The binder in this run, an antibody Fv, covered a patch of a DUF4258 domain-containing protein where helices, short stretches of strand and their connecting loops meet. The patch offered several acidic side chains, a few aromatic ones and exposed backbone. All structures and binding effects described here were computed, not measured.

Target sequence: MDRGFRKVRRDLINALQDGNYLHAARGSIEVKNLLATGEVSAGHLIEVIGAYKGQDHSCSAHHSVPGIAVHVLKKAGWYIKFYFIEPDVWFISVHR

Starting design: VH: EVQLQESGPSLVKPSQTLSLTCSVTGDSITRRHWSWIRKFPGNKLEYMGYIDYNGNTVYHPSLKSRISITRDTSKNQYYLQLNSVTTEDTATYYCARGNLDYWGQGTSVTVSS VL: DIVLTQSPATLSVTPGDSVSLSCRASQSIGSALHWYQQKSHESPRLLIKYVTTLQSGIPSRFSGSGSGTDFTLSINSVETEDFGMYFCQQNFSSHWTFGGGTKLEIK

The two are predicted to dock like this:
Amino acid sequence: MDRGFRKVRRDLINALQDGNYLHAARGSIEVKNLLATGEVSAGHLIEVIGAYKGQDHSCSAHHSVPGIAVHVLKKAGWYIKFYFIEPDVWFISVHR
Amino acid sequence: EVQLQESGPSLVKPSQTLSLTCSVTGDSITRRHWSWIRKFPGNKLEYMGYIDYNGNTVYHPSLKSRISITRDTSKNQYYLQLNSVTTEDTATYYCARGNLDYWGQGTSVTVSS
Amino acid sequence: DIVLTQSPATLSVTPGDSVSLSCRASQSIGSALHWYQQKSHESPRLLIKYVTTLQSGIPSRFSGSGSGTDFTLSINSVETEDFGMYFCQQNFSSHWTFGGGTKLEIK
């Protein structure tokens, strides 16, 4: 298990548990976010994320904000895309 | 330290609208989710719904046709409206921060003729 | 909806006793289970989030355990300020629900 991914997963779960999460605006593009609509609860998402491993994670640069990494988690039909700005996590996408 | 306080009428007549205010200090309502919960006689708690930092709302399905949660960010307040109340809406109403880690003191509302 | 069944409904104890309060979920909720205390004429107070995480200011005599469907709140050596109602709550489903409560009272 990658040490870098374990920190990302831990920080994501802590933010969800603490209520420190926000949802990114995507301009005119509609991005499906089941956490933002309330169709998925943070408690459910934490359980999903807890099962993830380093191979389920990818990372890339944010297209408009220098120095911010964008993370993608994919497993079991879920697609979760987010980035961190302390103390919050910002969700771009949360869907199946 | 985060503090929440409910305010509004203690008595509402059936068929009227119940309107409550939650005043928040020590945190900004533009950062988190903000909830309404009620406790019926007999100690039964019901989660009613929330408003998020962008102003989006999520409601309990049984209340969806009657409930409205709104906010005023300039006053750091959010509001509950419950339409067409009956005596079954008699309860103590609480506002709480989204993870239910901070609660207001509660306000008792009786629905009676 | 996910039903949370708390037992016993009432638990009568002497200060100094150690006790366990049960919460059972009608389906698996993983670790999405939280515990609250409510004393007479007070609002609910979060004790423990996500089964085991003790909130700031809560005495260490409180602890939680369990997963899936069966959860326990334990109080090691009950003190007089501990008497009151205890509720469990789940945030696994989109429709958050509370248990019916356990009343902890002096014997």
């Amino acid at each position: 298990m990658d040490r870098g991914f374990r920190k990302v997963r831990r920080d994501l779960i802590n933010a969800l548990q603490d209520g420190n999460y926000l949802h990114a605006a995507r301009g005119s593009i509609e991005v499906k976010n089941l956490l933002a609509t309330g169709e998925v609860s943070a408690g459910h998402l934490i359980e999903v994320i807890g099962a993830y491993k380093g191979q389920d994670h990818s990372c890339s640069a944010h297209h408009s904000v220098p120095g911010i990494a964008v993370h993608v988690l994919k497993k079991a039909g879920w697609y979760i895309k987010f980035y961190f700005i302390e103390p919050d996590v910002w969700f771009i996408s949360v869907h199946r | 330290e985060v503090q929440l306080q409910e305010s509004g009428p203690s008595l509402v007549k059936p068929s009227q609208t119940l309107s409550l205010t939650c005043s928040v200090t020590g945190d900004s309502i533009t950062r988190r989710h903000w909830s309404w919960i009620r406790k019926f006689p007999g100690n039964k708690l019901e989660y009613m719904g929330y408003i998020d930092y962008n102003g989006n709302t999520v409601y309990h399905p049984s209340l969806k046709s009657r409930i409205s949660i709104t906010r005023d960010t300039s006053k750091n307040q959010y509001y509950l409206q419950l339409n067409s109340v009956t005596t079954e809406d008699t309860a103590t109403y609480y506002c709480a921060r989204g993870n239910l880690d901070y609660w207001g003191q509660g306000t008792s509302v009786t629905v009676s003729s | 909806d996910i039903v949370l069944t708390q037992s016993p409904a009432t638990l009568s104890v002497t200060p100094g006793d150690s006790v366990s309060l049960s919460c059972r979920a009608s389906q698996s909720i993983g670790s999405a289970l939280h515990w609250y205390q409510q004393k007479s004429h007070e609002s609910p107070r979060l004790l423990i989030k996500y089964v085991t995480t003790l909130q700031s200011g809560i005495p260490s005599r409180f602890s939680g355990s369990g997963s899936g469907t069966d959860f326990t709140l334990s109080i090691n050596s009950v003190e007089t300020e501990d008497f009151g109602m205890y509720f469990c709550q789940q945030n696994f489903s989109s429709h958050w629900t509370f248990g019916g409560g356990t009343k902890l009272e002096i014997k």

At the start, VH lay mainly along target residues D18 to H23 and reached out to G38 and D88. VL covered the target from E39 to E47, along with Q17 and D18. Numbering runs sequentially along each chain, and binder residues carry a VH or VL label.

## Design 1: VH H33D

VH H33, in CDR-H1, packed against target Y21. The binder was changed by VH H33D, and what followed for predicted binding was a large impairment. No reliable pose emerged, so there were no new contacts to inspect. Aspartate may have been uncomfortable among the surrounding binder residues, which included the acidic VH D52. The starting design remained the running best.

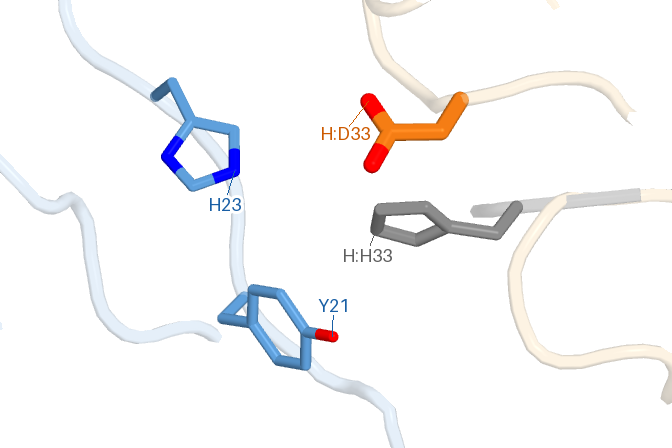
VH H33D near target Y21 and H23, with the old side chain in gray, the new one in orange and target residues in blue. In every panel, a dashed line is a polar contact in that particular model; a bond that most other predictions lack is treated as absent in the text.

## Design 2: VH H33D + VH D52T + VL Q55L

Here VH H33, the partner of target Y21, was mutated along with VH D52 in CDR-H2, which grazed target A36, and VL Q55 in CDR-L2, which had no consistent target contact. The combination was worth a look, because it improved predicted binding. It became the running best, and all three mutations were carried forward.

VH D33 hydrogen-bonded to target Y21, while VH T52 still only grazed A36 and VL L55 stayed out of contact. Elsewhere, VH R32 gained packing on target G19, and VH N56 gained a hydrogen bond to the A36 backbone. Since VH H33D had fared badly alone, its effect evidently depended on its companions. Removing the charge at VH 52 may have made a new one at VH 33 tolerable, but neither companion was tested separately.

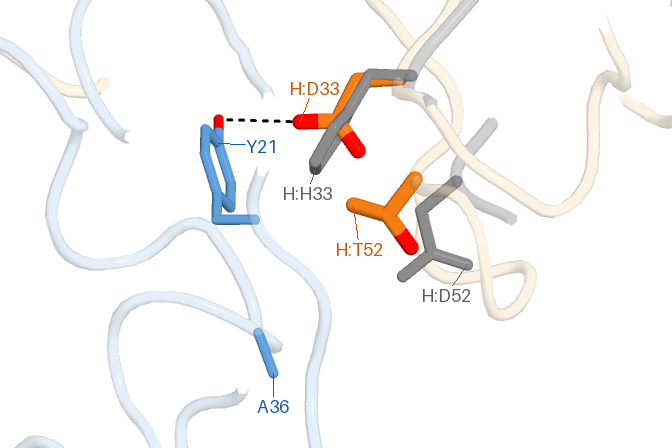
VH H33D and VH D52T with target Y21 and A36.

## Design 3: VL T52N + VL L55E + VL N91D

VL T52 and VL L55, both in CDR-L2, had no regular contact with the target. VL N91, in CDR-L3, made backbone hydrogen bonds with target S41 and G43. The binder bearing these three mutations was predicted to underperform the running best by a wide margin, and it could not be placed confidently. Two added negative charges may have suited this acidic surface poorly, although no single mutation could be blamed.

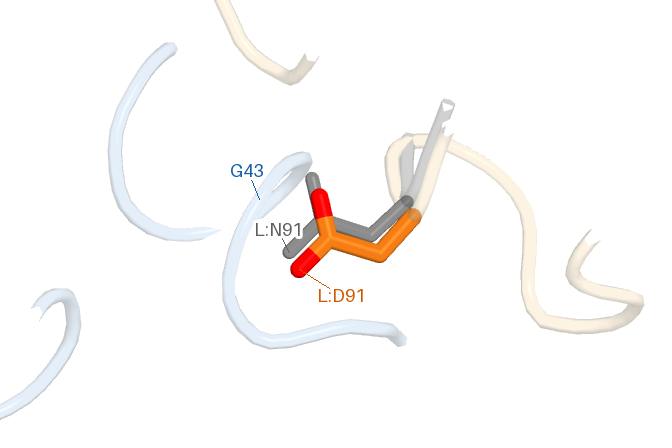
VL N91D beside target G43.

## Design 4: VL Y50R

VL Y50, in CDR-L2, rested on target Q17 and I46. With VL Y50R in place, the binder appeared in the prediction to fall far behind the running best, and its pose was uncertain. Arginine can look attractive against an acidic target, but the local partners here were uncharged. A flat ring probably covered the greasy I46 better than a flexible, charged side chain could.

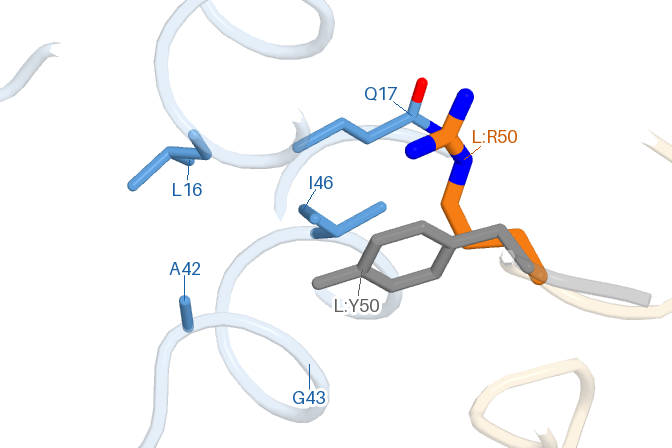
VL Y50R laid onto the earlier design's pose, with target L16, Q17, A42, G43 and I46.

## Design 5: VL G30H

VL G30, in CDR-L1, only brushed target E47. VL G30H was unfavorable for predicted binding. The histidine packed on E47 and hydrogen-bonded to it, but the neighboring VL S31 lost its backbone hydrogen bond to the same glutamate, and VH D33 lost its bond to target Y21. Glycine permits backbone shapes that other residues resist, so adding a side chain may have shifted the loop and cost more than it gained.

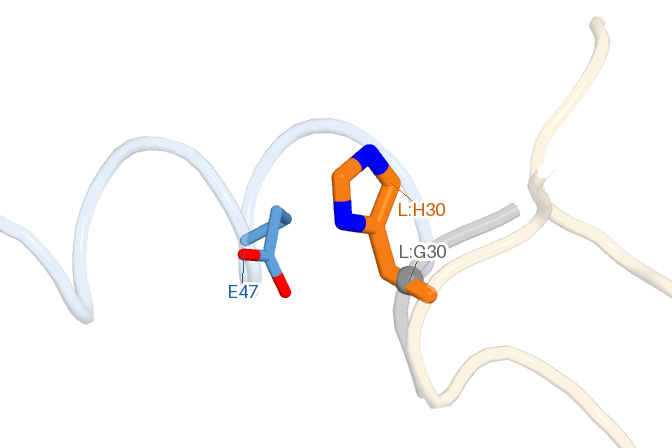
VL G30H next to target E47.

## Design 6: VH R32K + VH T52L + VL F92Y

VH R32, in CDR-H1, hydrogen-bonded to target N20 and the D18 backbone and packed on G19. VH T52 grazed target A36. VL F92, in CDR-L3, lay against target H44 and E47, with a backbone hydrogen bond to S41. Once all three were replaced, the binder was predicted to bind about as tightly as before, so the running best stayed.

VH K32 kept the arginine's contacts, and VL Y92 kept the phenylalanine's while adding a hydrogen bond to target H44. VH L52 packed on target A36 and G38, and VH N54 gained a hydrogen bond to the A36 backbone. The conservative swaps seemed to preserve the essential chemistry, yet the extra contacts brought no net benefit. Gains and losses could also have cancelled.

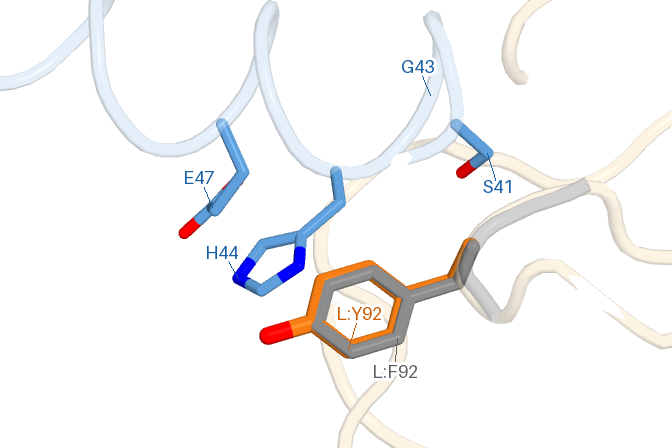
VL F92Y with target S41, G43, H44 and E47.

## Design 7: VH R32H

This time VH R32, which engaged target D18, G19 and N20, was mutated alone. The change to histidine was followed by an impairment in predicted binding. VH H32 made only glancing contact with G19, and both hydrogen bonds were gone. Histidine probably lacked the reach that let arginine and lysine deliver a hydrogen-bond donor to this part of the target.

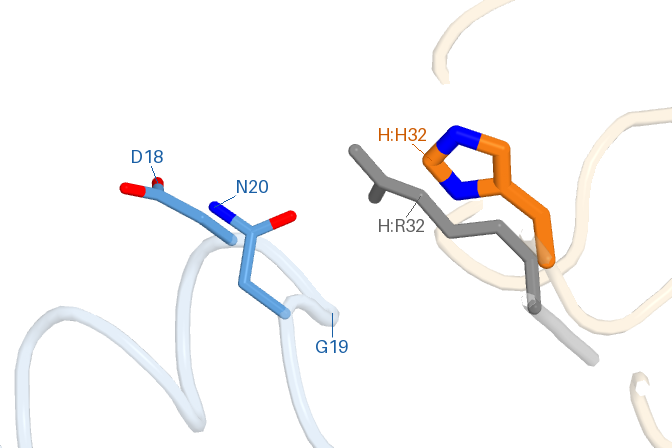
VH R32H with target D18, G19 and N20.

## Design 8: VH V58G

VH V58, in CDR-H2, sat against target G38. VH V58G deserved a look, because it severely impaired predicted binding. The glycine made no lasting contact. VH R32 also lost its packing on target G19, and the hydrogen bonds from VH D33 to Y21 and from VH N56 to the A36 backbone disappeared. Target G38 has no side chain, so the binder had to supply the bulk here, and removing it may have unsettled VH more widely.

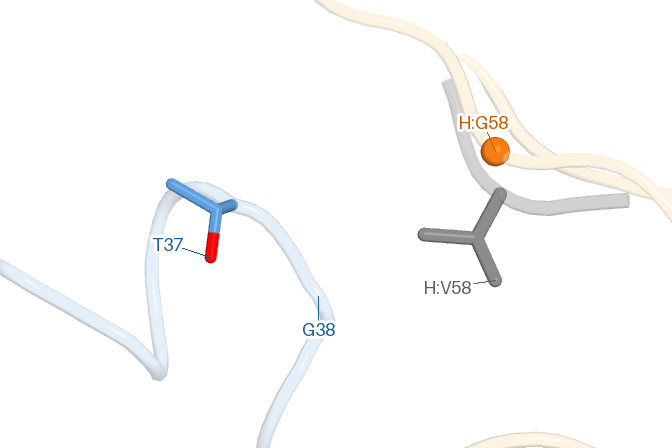
VH V58G with target T37 and G38.

## Design 9: VL G30K

VL G30, lightly touching target E47, was next replaced by lysine. The binder bearing VL G30K was predicted to perform far below the running best, and no dependable pose was found. A salt bridge to E47 looked plausible on paper. As with histidine, however, any attraction was probably outweighed by the loss of glycine's small size or backbone freedom.

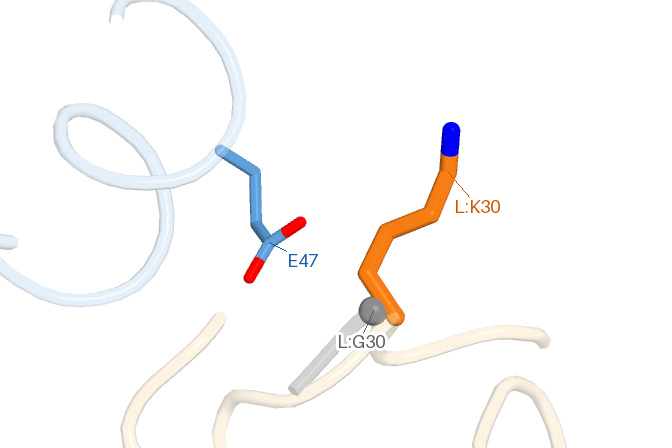
VL G30K near target E47.

## Design 10: VH N99T + VL A32M + VL S94A

In the running best, VH N99 in CDR-H3 skimmed target Q17, D18 and G19. VL A32 in CDR-L1 packed on target G43, and VL S94 in CDR-L3 skimmed G38, E39 and S41. With these three mutations in place, the modelled binder appeared much weaker than the running best and had no trustworthy pose. Methionine may have been too large where alanine fitted against a helical glycine, but the other two mutations could also have contributed.

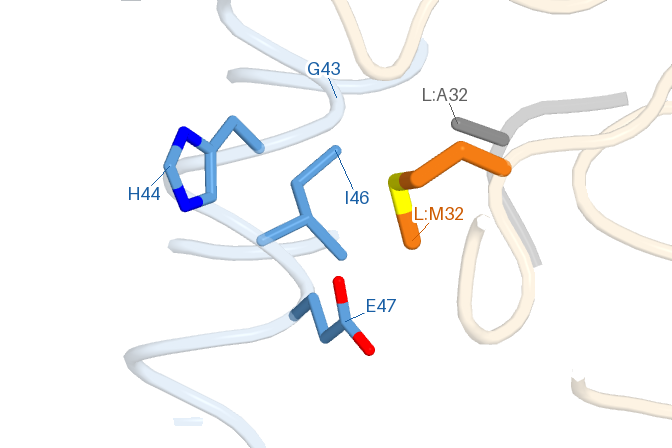
VL A32M with target G43, H44, I46 and E47.

## Design 11: VH R31V

VH R31, in CDR-H1, formed a salt bridge with target D88. VH R31V was predicted to be unfavorable for binding. The valine merely brushed target L22, while VH R32 lost its packing on G19 and VH D33 its hydrogen bond to Y21. A short, uncharged side chain could not pair with D88, and that pairing may also have steadied the rest of the loop.

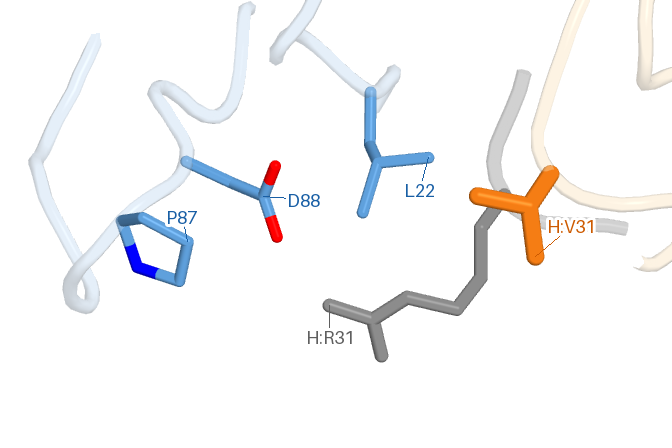
VH R31V with target L22, P87 and D88.

## Design 12: VH R32F + VH Y53M + VL N91D

VH R32 engaged target D18 to N20, and VL N91 made backbone hydrogen bonds with target S41 and G43. VH Y53, in CDR-H2, packed on target L22 and H23 and hydrogen-bonded to the H23 backbone. Once this variant was adopted, the binder was expected to hold the target far more loosely.

VH F32 just grazed target G19. VH M53 packed on Y21, L22 and H23 but made no hydrogen bond. VL D91 kept the bond to S41 and lost the one to G43, and VH D33 lost its bond to Y21. Hydrogen bonds vanished at all three mutated sites, which probably explained the drop, though the share of each was unknown.

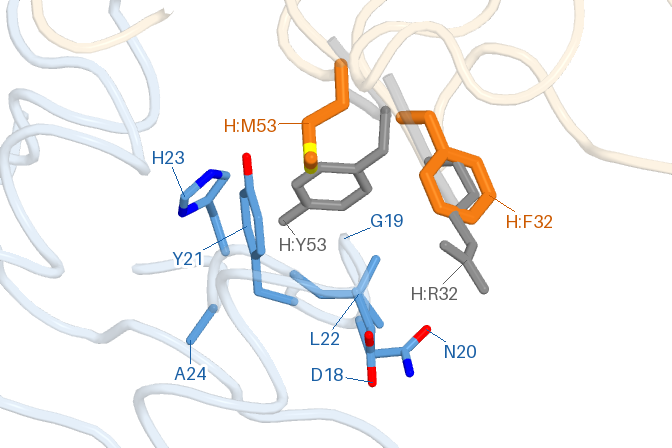
VH Y53M and VH R32F along target residues D18 to A24.

## Design 13: VL G30T

VL G30, at the fringe of target E47, was now given a smaller side chain than before. The mutation was VL G30T, and the predicted consequence was a large impairment, with no convincing pose. Aromatic, long basic and small polar residues had now all fared worse than glycine. That pointed to a need for glycine itself, perhaps to let CDR-L1 present VL S31 to E47.

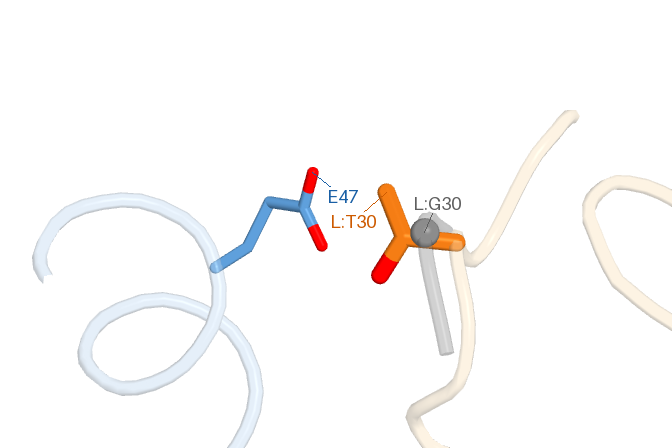
VL G30T beside target E47.

## Design 14: VL S93N

VL S93, in CDR-L3, made slight contact with target S41. VL S93N merited a look, because it impaired predicted binding. The asparagine touched S41 just as lightly, so the contacts did not explain the loss.

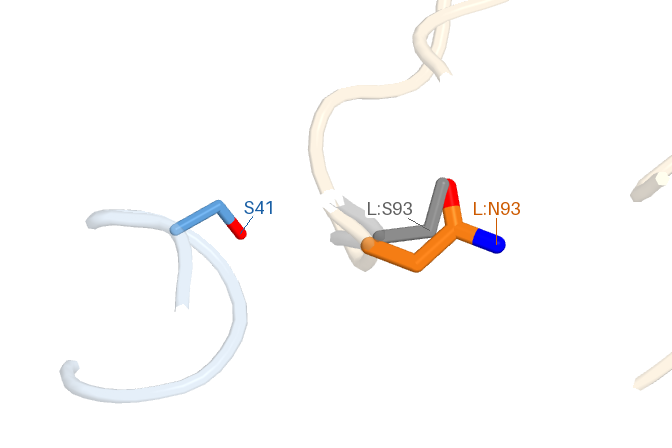
VL S93N with target S41.

## Design 15: VH Y53H

VH Y53 lay on target L22 and H23, with a hydrogen bond to the H23 backbone. The binder bearing VH Y53H was predicted to outperform the running best and took its place, so the mutation was carried forward.

VH H53 kept both the packing and the hydrogen bond, whereas methionine had supplied only packing. The smaller polar ring may have fitted more comfortably, but the unchanged contacts left the gain unexplained.

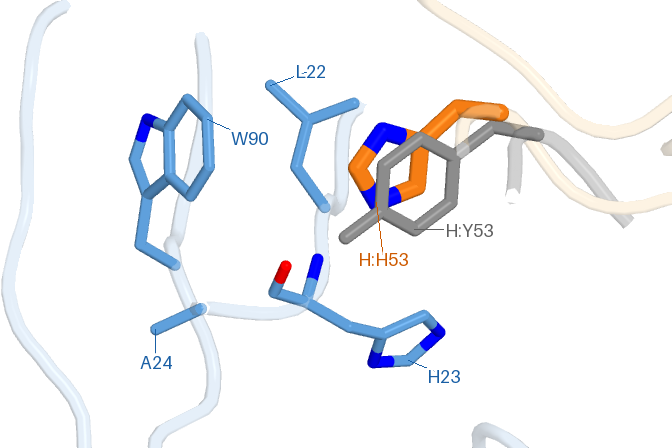
VH Y53H with target L22, H23, A24 and W90.

## Design 16: VH R31S + VL F92L + VL S94G

VH R31 paired with target D88. VL F92 packed on target H44 and E47 and bonded to S41 through its backbone, and VL S94 now packed on E39. With all three mutated, the binder appeared in the model to trail the running best badly.

VH S31 only brushed target L22. VL L92 retained S41 and H44 but lost E47, and VL G94 left E39, merely grazing G38 and S41. VH R32 took over the D88 salt bridge and packed on N20, but gave up its D18 hydrogen bond and G19 packing. VH D33 also lost its bond to Y21. One arginine apparently could not do the work of two, although the smaller VL side chains may have added to the loss.

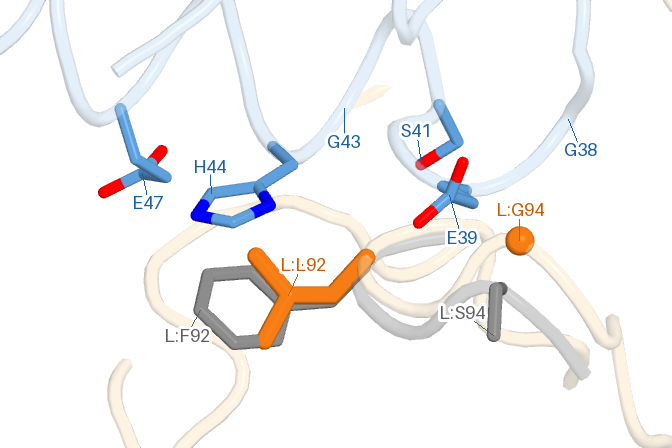
VL F92L and VL S94G with target G38, E39, S41, G43, H44 and E47.

## The final design

The best design overall was design 15, which differed from the start by VH H33D + VH D52T + VH Y53H + VL Q55L. It was predicted to bind far better than the starting design, and its interface was modelled with confidence.

Final design: VH: EVQLQESGPSLVKPSQTLSLTCSVTGDSITRRDWSWIRKFPGNKLEYMGYITHNGNTVYHPSLKSRISITRDTSKNQYYLQLNSVTTEDTATYYCARGNLDYWGQGTSVTVSS VL: DIVLTQSPATLSVTPGDSVSLSCRASQSIGSALHWYQQKSHESPRLLIKYVTTLLSGIPSRFSGSGSGTDFTLSINSVETEDFGMYFCQQNFSSHWTFGGGTKLEIK

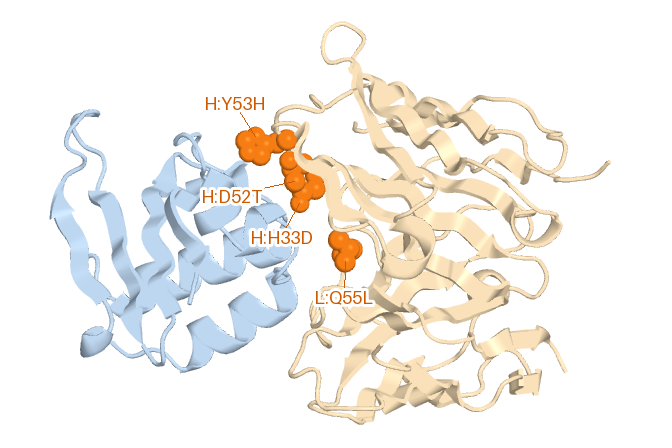
The final complex, with the target in pale blue, the binder in pale orange and the side chains that differ from the start as orange spheres.

## What this target wanted

On VH, the predictions favored two long, basic side chains: arginine at 31 for target D88, and arginine, or possibly lysine, at 32 for the stretch from D18 to N20. At VH 53 they favored histidine, which both packed on target L22 and H23 and hydrogen-bonded to the backbone. VH 58 did far better with valine's bulk against target G38 than with glycine. Aspartate at VH 33, bonded to target Y21, was favored only in the company of VH D52T + VL Q55L.

On VL, they favored tyrosine at 50 over target Q17 and I46, glycine at 30 and serine at 93. The best design also kept an aromatic ring at VL 92 against target H44 and E47, a small VL A32 and a neutral VL N91 at G43, and VL S94 on E39, though these were varied only in combinations, as was VH N99 at the D18 backbone. VL S31 bonded to target E47 and VL K49 paired with D18, and neither was mutated.

The predictions argued against shortening the CDR-H1 arginines, putting a side chain on VL G30 or replacing the VL 50 ring with a charge, and more tentatively against adding acids to VL. Extra contacts alone did not improve predicted binding, and they were a poor trade when existing hydrogen bonds were lost.